Scientist: An arginine sits on a strand of the target, a CheW-like domain-containing protein from Novibacillus thermophilus, where it meets two acidic side chains of a two-helix minibinder.

The target sequence is MNCMRELTCAVFRLSEDDYALNIEHITEITKPGAFNVLPEMPPYMLGLFRFRHRVVPLIDLKARLGLAERARPSRETGERIIVVNDDGRWIGFKVDAVHDIADVPVTQAVELKKGFRDLNEVIDGVYTVDDRYVVLLKFQAVVDPDQSIDLSNWKEAVGV

The starting binder is SEEEKEELVDEFMNAFHKIMSSAFREVSELTKGKSKKIKRAAQDLLFDIFQEKIPEMNEFLDEQ

Predicted structure:
């Protein structure tokens, strides 16, 4: 029986809040370079970019999570692309900043208010790391194009 | 060579981008005047098709 008390994650920022992904899914974190913009794509799709001799779709993670109406191809100094590996399929997620690699105490989730338990379909939970809330994303939900995601109300779910 | 491989990847990426853009433009024209729900469904269907093809293109590029 595996009793994992902590999960090693990349912690990153979208707007003013912190999110995390299990580092086991991450191939590389890199600075945004040139990419081919696809302005008539679905709202969260930014375009395509070259990475290690492959063509990789670039997703605006803020828009993917329902935190913005559509992808924004803007460039800000702190932006990063988190390249993930979904069973051999590489996908790039643009985020506002990457903070650090941190251990998330996965046995100590913040309780979600009744009526918000549907968030558990797309997040593992909300945790406290260094006195800040961190939303741990379910990788399979984020990379599944058939999964609808809207995290805009997660703060209400934990009473903040 | 690495340079030749990078050029080939760029060429395929640009070609795929042009094909995707043309297809989405055609769908936009075909759905002109339709509800937002119909327009979104058509875009999602086309996007799903292209998402399936990116891994196939990368397998080909890996072999070069």
């Amino acid at each position: 029986m595996n009793c994992m008390r902590e999960l090693t994650c990349a912690v990153f920022r979208l707007s003013e809040d912190d999110y995390a992904l299990n580092i086991e899914h991450i191939t590389e974190i890199t600075k945004p370079g040139a990419f081919n913009v696809l302005p008539e794509m679905p709202p969260y799709m930014l375009g395509l970019f070259r990475f290690r001799h492959r063509v990789v779709p670039l997703i605006d993670l803020k828009a993917r999570l329902g935190l913005a109406e559509r992808a924004r191809p803007s460039r800000e100094t702190g932006e990063r692309i988190i390249v993930v590996n979904d069973d051999g399929r590489w996908i790039g997620f643009k985020v506002d900043a990457v903070h650090d690699i941190a251990d998330v105490p996965v046995t100590q989730a913040v309780e979600l208010k009744k009526g918000f338990r549907d968030l558990n379909e797309v997040i593992d939970g909300v945790y406290t790391v260094d006195d800040r809330y961190v939303v741990l994303l379910k990788f399979q939900a984020v990379v599944d194009p058939d999964q609808s995601i809207d995290l805009s109300n997660w703060k209400e779910a934990v009473g903040v | 060579s690495e340079e030749e491989k990078e050029e080939l990847v760029d060429e395929f990426m640009n070609a795929f981008h042009k094909i995707m853009s043309s297809a989405f433009r055609e769908v936009s024209e075909l759905t002109k005047g339709k509800s937002k729900k119909i327009k979104r469904a058509a875009q999602d269907l086309l996007f799903d098709i292209f998402q399936e093809k990116i891994p196939e293109m990368n397998e080909f590029l890996d072999e070069q």

What surrounds that arginine?

Colleague: It is Arg50, flanked by the target's Leu48, His53 and Val55. The binder's first helix runs across them to the loop from Asn36 to Pro42, while its second reaches Arg54, Arg89 and Asp146. All structures and binding effects here come from computation, not measurement.

Scientist: The mutations are all in the binder, and the partners we name are the target's. What about phenylalanine in place of His17, which contacts Asn36 and Leu38, with valine in place of Gln51, which grazes Pro57?

Colleague: The pair is predicted to strengthen binding, and this mutant becomes the parent sequence. Phe17 rests on Leu38, Met41 and Leu48, and Val51 on Arg89. Covering that hydrophobic patch may help, though either mutation could be responsible.

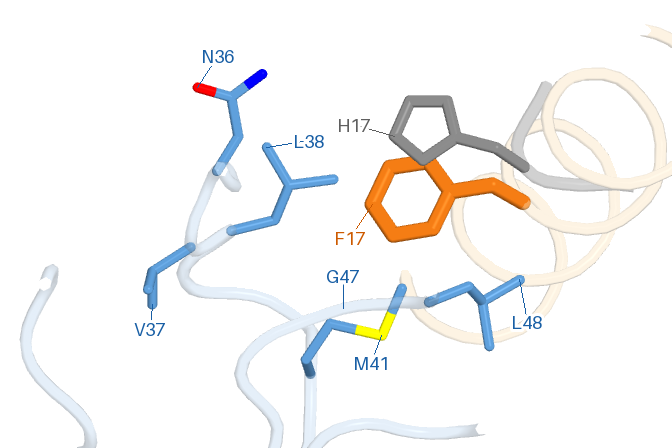
Phenylalanine in place of His17 near Leu38, Met41 and Leu48, with the old side chain gray, the new one orange and target residues blue. Here and below, any dashes link polar atoms that lie close in one sampled model; the text follows the consensus of the predictions, so the two can differ.

Scientist: Glu6 forms a salt bridge with Arg50 and touches His53, while Met13 lies against Leu48, Phe49, Arg50 and Val55. Suppose arginine goes in place of Glu6 and proline in place of Met13?

Colleague: That is predicted to destabilize the complex severely, and no reliable binding arrangement emerges. Arginine may repel Arg50, and proline probably disrupts the helix.

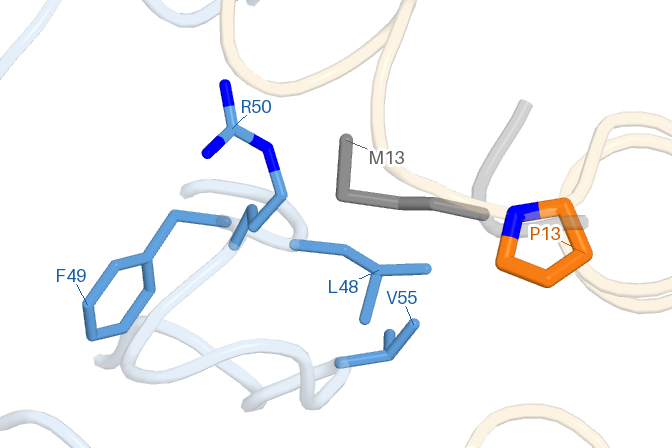
Proline in place of Met13, overlaid on the parent's pose, beside Leu48, Phe49, Arg50 and Val55.

Scientist: And leucine in place of that same Glu6, with histidine in place of Asn58, which touches Arg54 and hydrogen-bonds to Val55's backbone?

Colleague: Binding is predicted to weaken greatly, with the binder's placement uncertain. Leucine cannot pair with Arg50's charge, and histidine may fit the backbone hydrogen bond poorly.

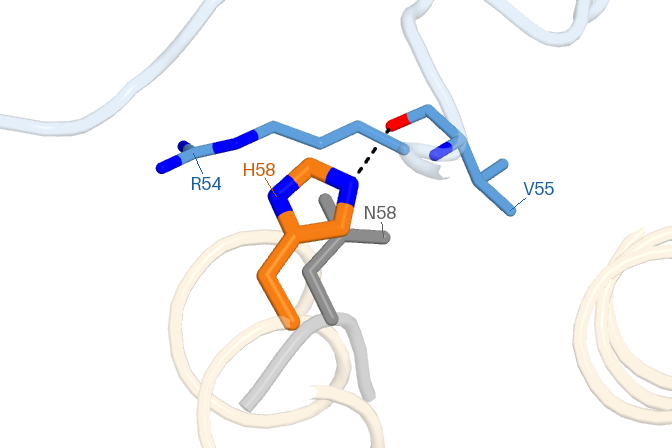
Histidine in place of Asn58, near Arg54 and Val55.

Scientist: How about tyrosine in place of Met13 and isoleucine in place of Phe17, neighbors that both touch Leu48?

Colleague: Together they are computed to be highly unfavorable. There is no trustworthy structure to explain it, but reshaping adjacent side chains might spoil the fit around Leu48.

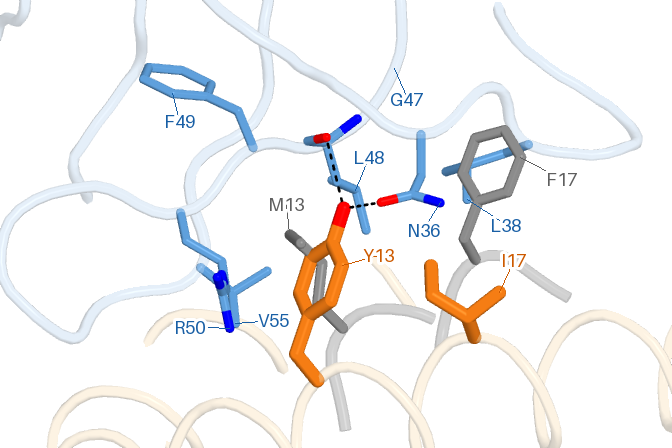
Tyrosine in place of Met13 and isoleucine in place of Phe17, around Leu38, Leu48 and Arg50.

Scientist: Arg40 leans on Pro43, and Asp62 makes a salt bridge with Arg54. What happens with leucine in place of Arg40 and proline in place of Asp62?

Colleague: This mutant is predicted to be very damaging, and its docking is unresolved. Proline gives up the charge pair and may distort the helix end, though leucine could also contribute.

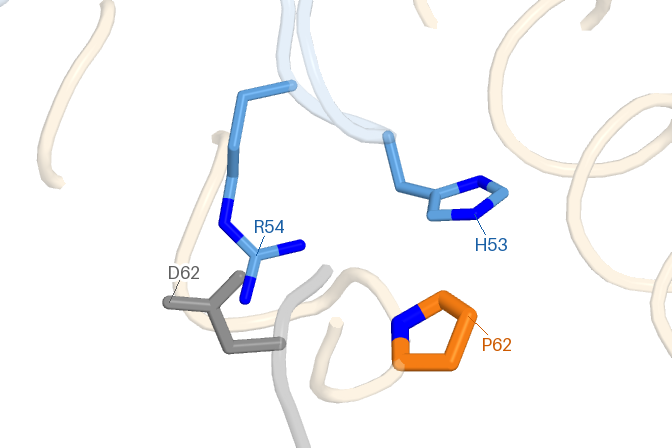
Proline in place of Asp62, near His53 and Arg54.

Scientist: Asp10 also pairs with Arg50, and Arg25 touches Glu40. What of glutamate in place of Asp10 and tyrosine in place of Arg25?

Colleague: They are predicted to weaken binding, leaving no dependable pose. Glutamate keeps the charge, so its extra length may matter, or else the loss of a positive charge near Glu40.

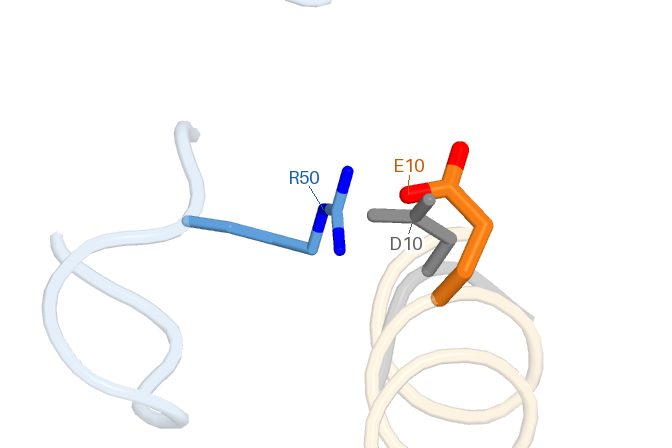
Glutamate in place of Asp10, beside Arg50.

Scientist: Then glutamine in place of Asp10, Arg50's partner, and isoleucine in place of Asn58, which bonds to Val55's backbone?

Colleague: The complex is predicted to be strongly destabilized, and the binder's position is in doubt. Glutamine cannot form a salt bridge and isoleucine's side chain cannot hydrogen-bond, so both polar anchors are presumably lost.

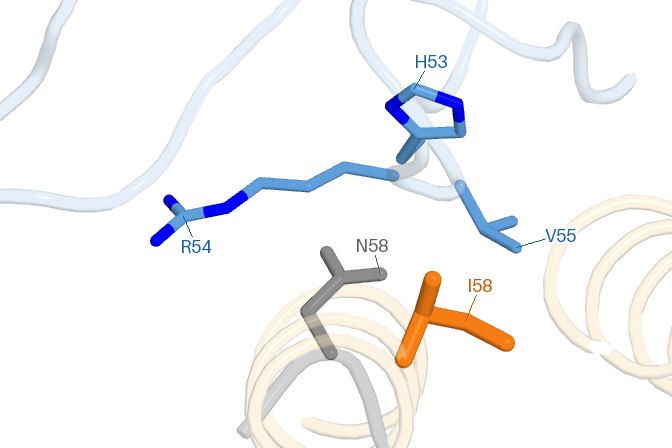
Isoleucine in place of Asn58, overlaid on the parent's pose, near His53, Arg54 and Val55.

Scientist: Consider tyrosine in place of Glu6, by Arg50 and His53, with alanine in place of Met57, which contacts Val55.

Colleague: The combination is computed to be unfavorable, again without a clear binding mode. Removing an acid near Arg50 or uncovering Val55 could account for it.

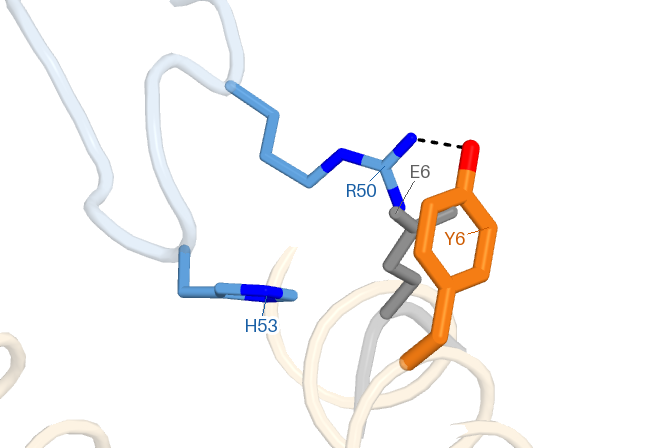
Tyrosine in place of Glu6, beside Arg50 and His53.

Scientist: Asp48 touches Pro145 and sits near the similarly charged Asp146, while Pro55 rests on Arg89. What about alanine in place of Asp48 and lysine in place of Pro55?

Colleague: That is predicted to stabilize the complex greatly, giving a new parent sequence. Ala48 still touches Pro145, and Lys55 contacts Gly88 and hydrogen-bonds to Asp87's backbone. The binder's Glu52 gains a salt bridge with Arg89, although Glu6 loses its own with Arg50. Relieving repulsion and removing a proline from the helix may both help.

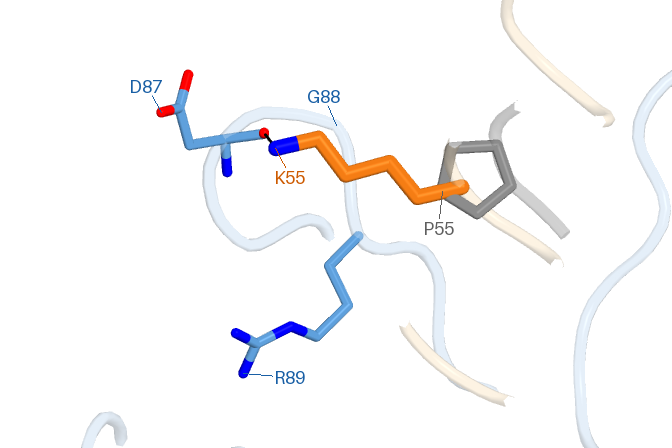
Lysine in place of Pro55, near Asp87, Gly88 and Arg89.

Scientist: Gln43 lies against Pro42, and Asp44 hydrogen-bonds to Tyr44. How do phenylalanine in place of Gln43 and isoleucine in place of Asp44 fare?

Colleague: They are predicted to weaken binding sharply. Phe43 only brushes Glu40 and Pro42, and Ile44 hardly reaches Tyr44 and Pro145. The hydrogen bond seems to be traded for little packing.

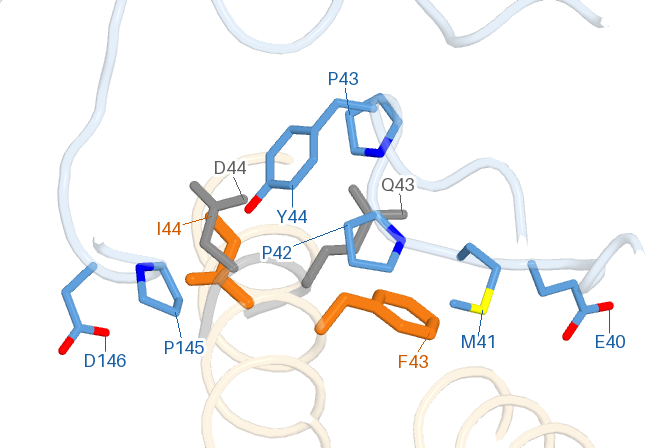
Phenylalanine in place of Gln43 and isoleucine in place of Asp44, near Glu40, Pro42, Tyr44 and Pro145.

Scientist: Val9 sits against Arg50 and His53. Suppose we take aspartate in place of Val9, plus glutamate in place of Asp62, Arg54's partner?

Colleague: The result is computed to be very unfavorable. Glu62 keeps the salt bridge, but Asp9 scarcely meets Arg50 or His53, and the binder's Lys5 and Glu6 lose His53. I infer that position 9 needs nonpolar packing, despite the positive charge nearby.

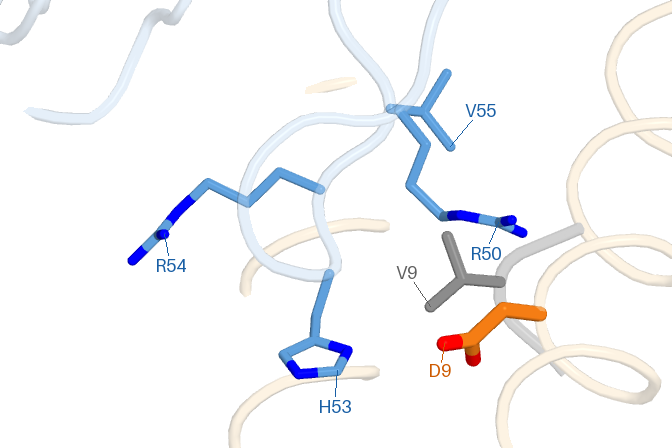
Aspartate in place of Val9, near Arg50 and His53.

Scientist: Phe24 covers Glu40, Met41 and Pro42, and Arg25 touches Glu40. What about arginine in place of Phe24 and isoleucine in place of Arg25?

Colleague: This pair is predicted to be severely damaging. Arg24 forms a salt bridge with Glu40 and a hydrogen bond to Pro39's backbone, but leaves Pro42, and Ile25 finds no lasting partner. The polar gains apparently cannot replace the lost packing.

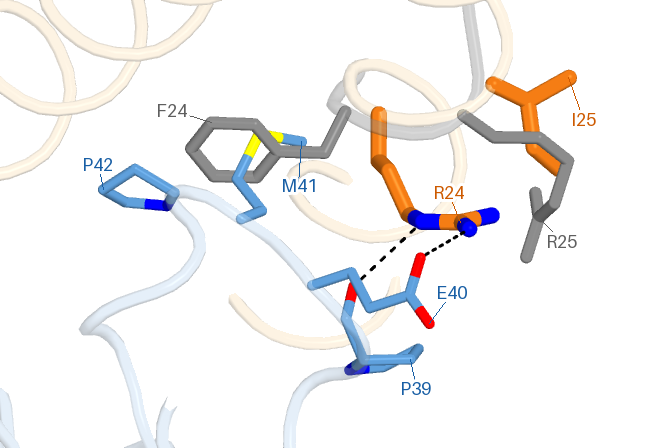
Arginine in place of Phe24 and isoleucine in place of Arg25, along Pro39, Glu40, Met41 and Pro42.

Scientist: Take isoleucine in place of Phe17, which rests on Leu38, Met41 and Leu48, with lysine in place of Leu45, which has no consistent contact.

Colleague: This mutant is predicted to be advantageous and becomes the parent sequence. Ile17 contacts Asn36, while the binder's Met20 picks up Leu38 and its Ser21 reaches Pro39. Lys45 just grazes Asp146 and may add some attraction, but the contacts don't settle which mutation helps. Isoleucine's earlier loss probably depended on the accompanying Tyr13.

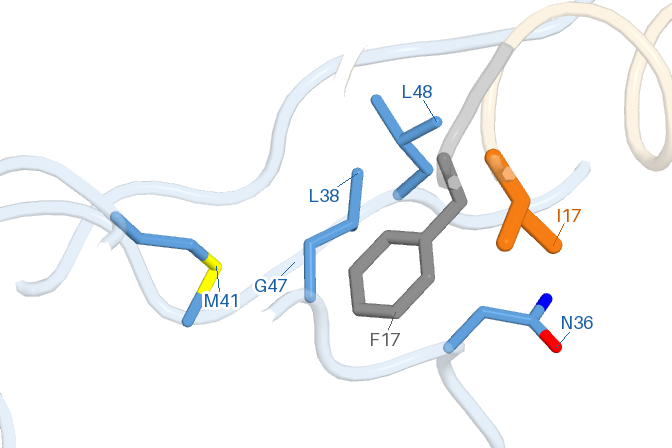
Isoleucine in place of Phe17, near Asn36, Leu38, Met41 and Leu48.

Scientist: Met13 still lies against Leu48, Phe49, Arg50 and Val55, and Phe24 now spans Glu40, Met41, Pro42 and Met45. What about tyrosine in place of Met13 with aspartate in place of Phe24?

Colleague: Together they are predicted to destabilize the complex greatly. Tyr13 keeps methionine's partners and adds hydrogen bonds to Asn36 and Leu48's backbone. Asp24, however, loses Pro42 and Met45 and brings negative charge near Glu40, a likely cost.

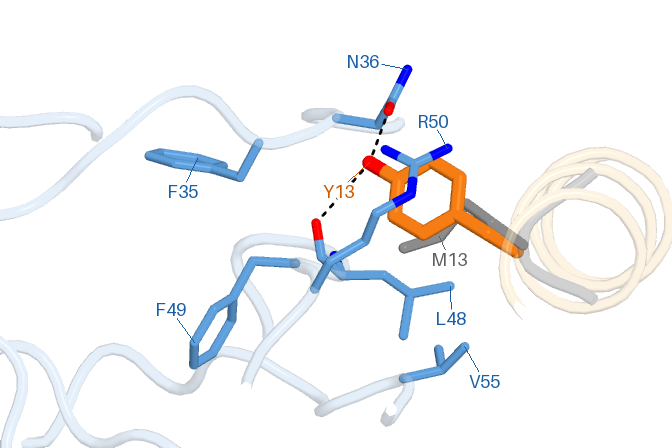
Tyrosine in place of Met13, among Asn36, Leu48, Phe49, Arg50 and Val55.

Scientist: And tyrosine in place of Met13, paired instead with histidine in place of Arg40, which touches Pro43 and Tyr44?

Colleague: That is computed to be unfavorable. Tyr13 again hydrogen-bonds to Asn36 and Leu48, but His40 keeps only Pro43, and the binder's Val9 loses Arg50. Every mutant with Tyr13 falls behind its parent, suggesting a poorer fit for the rigid ring, though it never appears alone.

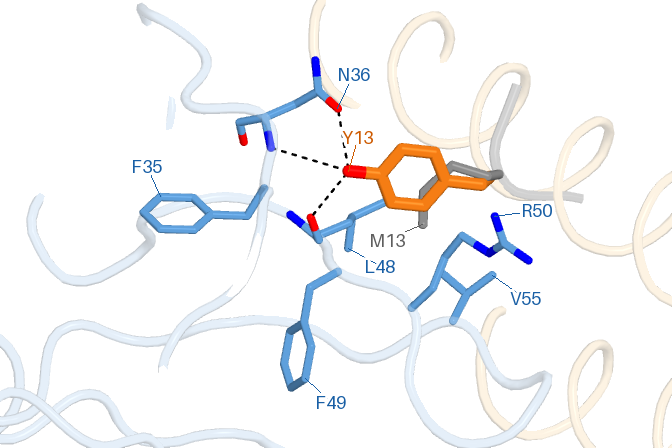
Tyrosine in place of Met13, near Phe35, Asn36, Leu48 and Arg50.

Scientist: What about arginine in place of Phe24, over the Glu40 to Met45 stretch, with methionine in place of Arg25, which now touches Pro39?

Colleague: Binding is predicted to weaken substantially. Arg24 hydrogen-bonds to Pro39's backbone but loses Pro42 and Met45, and Met25 makes no stable contact. Each replacement of Phe24 uncovers Pro42, which points to the ring's packing as important.

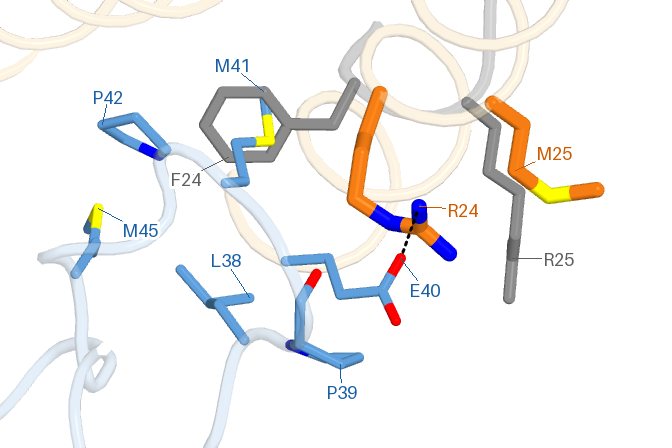
Arginine in place of Phe24 and methionine in place of Arg25, near Pro39, Glu40, Pro42 and Met45.

Scientist: Which design comes out best overall?

Colleague: The one carrying Ile17, Lys45, Ala48, Val51 and Lys55. It is predicted to bind far more strongly than the starting binder, with a confidently modelled interface.

Its sequence is SEEEKEELVDEFMNAFIKIMSSAFREVSELTKGKSKKIKRAAQDKLFAIFVEKIKEMNEFLDEQ

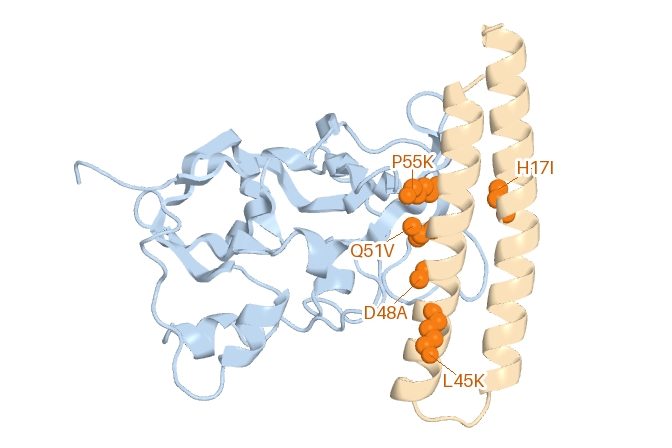
The final complex, with the target pale blue, the binder pale orange and side chains that differ from the start as orange spheres.

Scientist: So what does this target want from a binder?

Colleague: With the caution that mutations come in pairs, the predictions favor a nonpolar center: Val9 against Arg50 and His53, flexible Met13 over Leu48 and Val55, a hydrophobic residue at 17, and aromatic Phe24 on Met41 and Pro42. The binder's Phe47, never varied, also covers Pro42, Met45 and Pro57.

Around that center, they favor acids at binder positions 10, 52 and 62, facing Arg50, Arg89 and Arg54. They also favor keeping Glu6 by His53, Asp44 bonded to Tyr44 and Asn58 bonded to Val55's backbone, along with a small neutral residue at 48 and lysine at 55. They argue against proline in the helices, an acid at 48 beside Asp146, tyrosine at 13, and charged side chains at 9 or 24, even when a new hydrogen bond or salt bridge is on offer.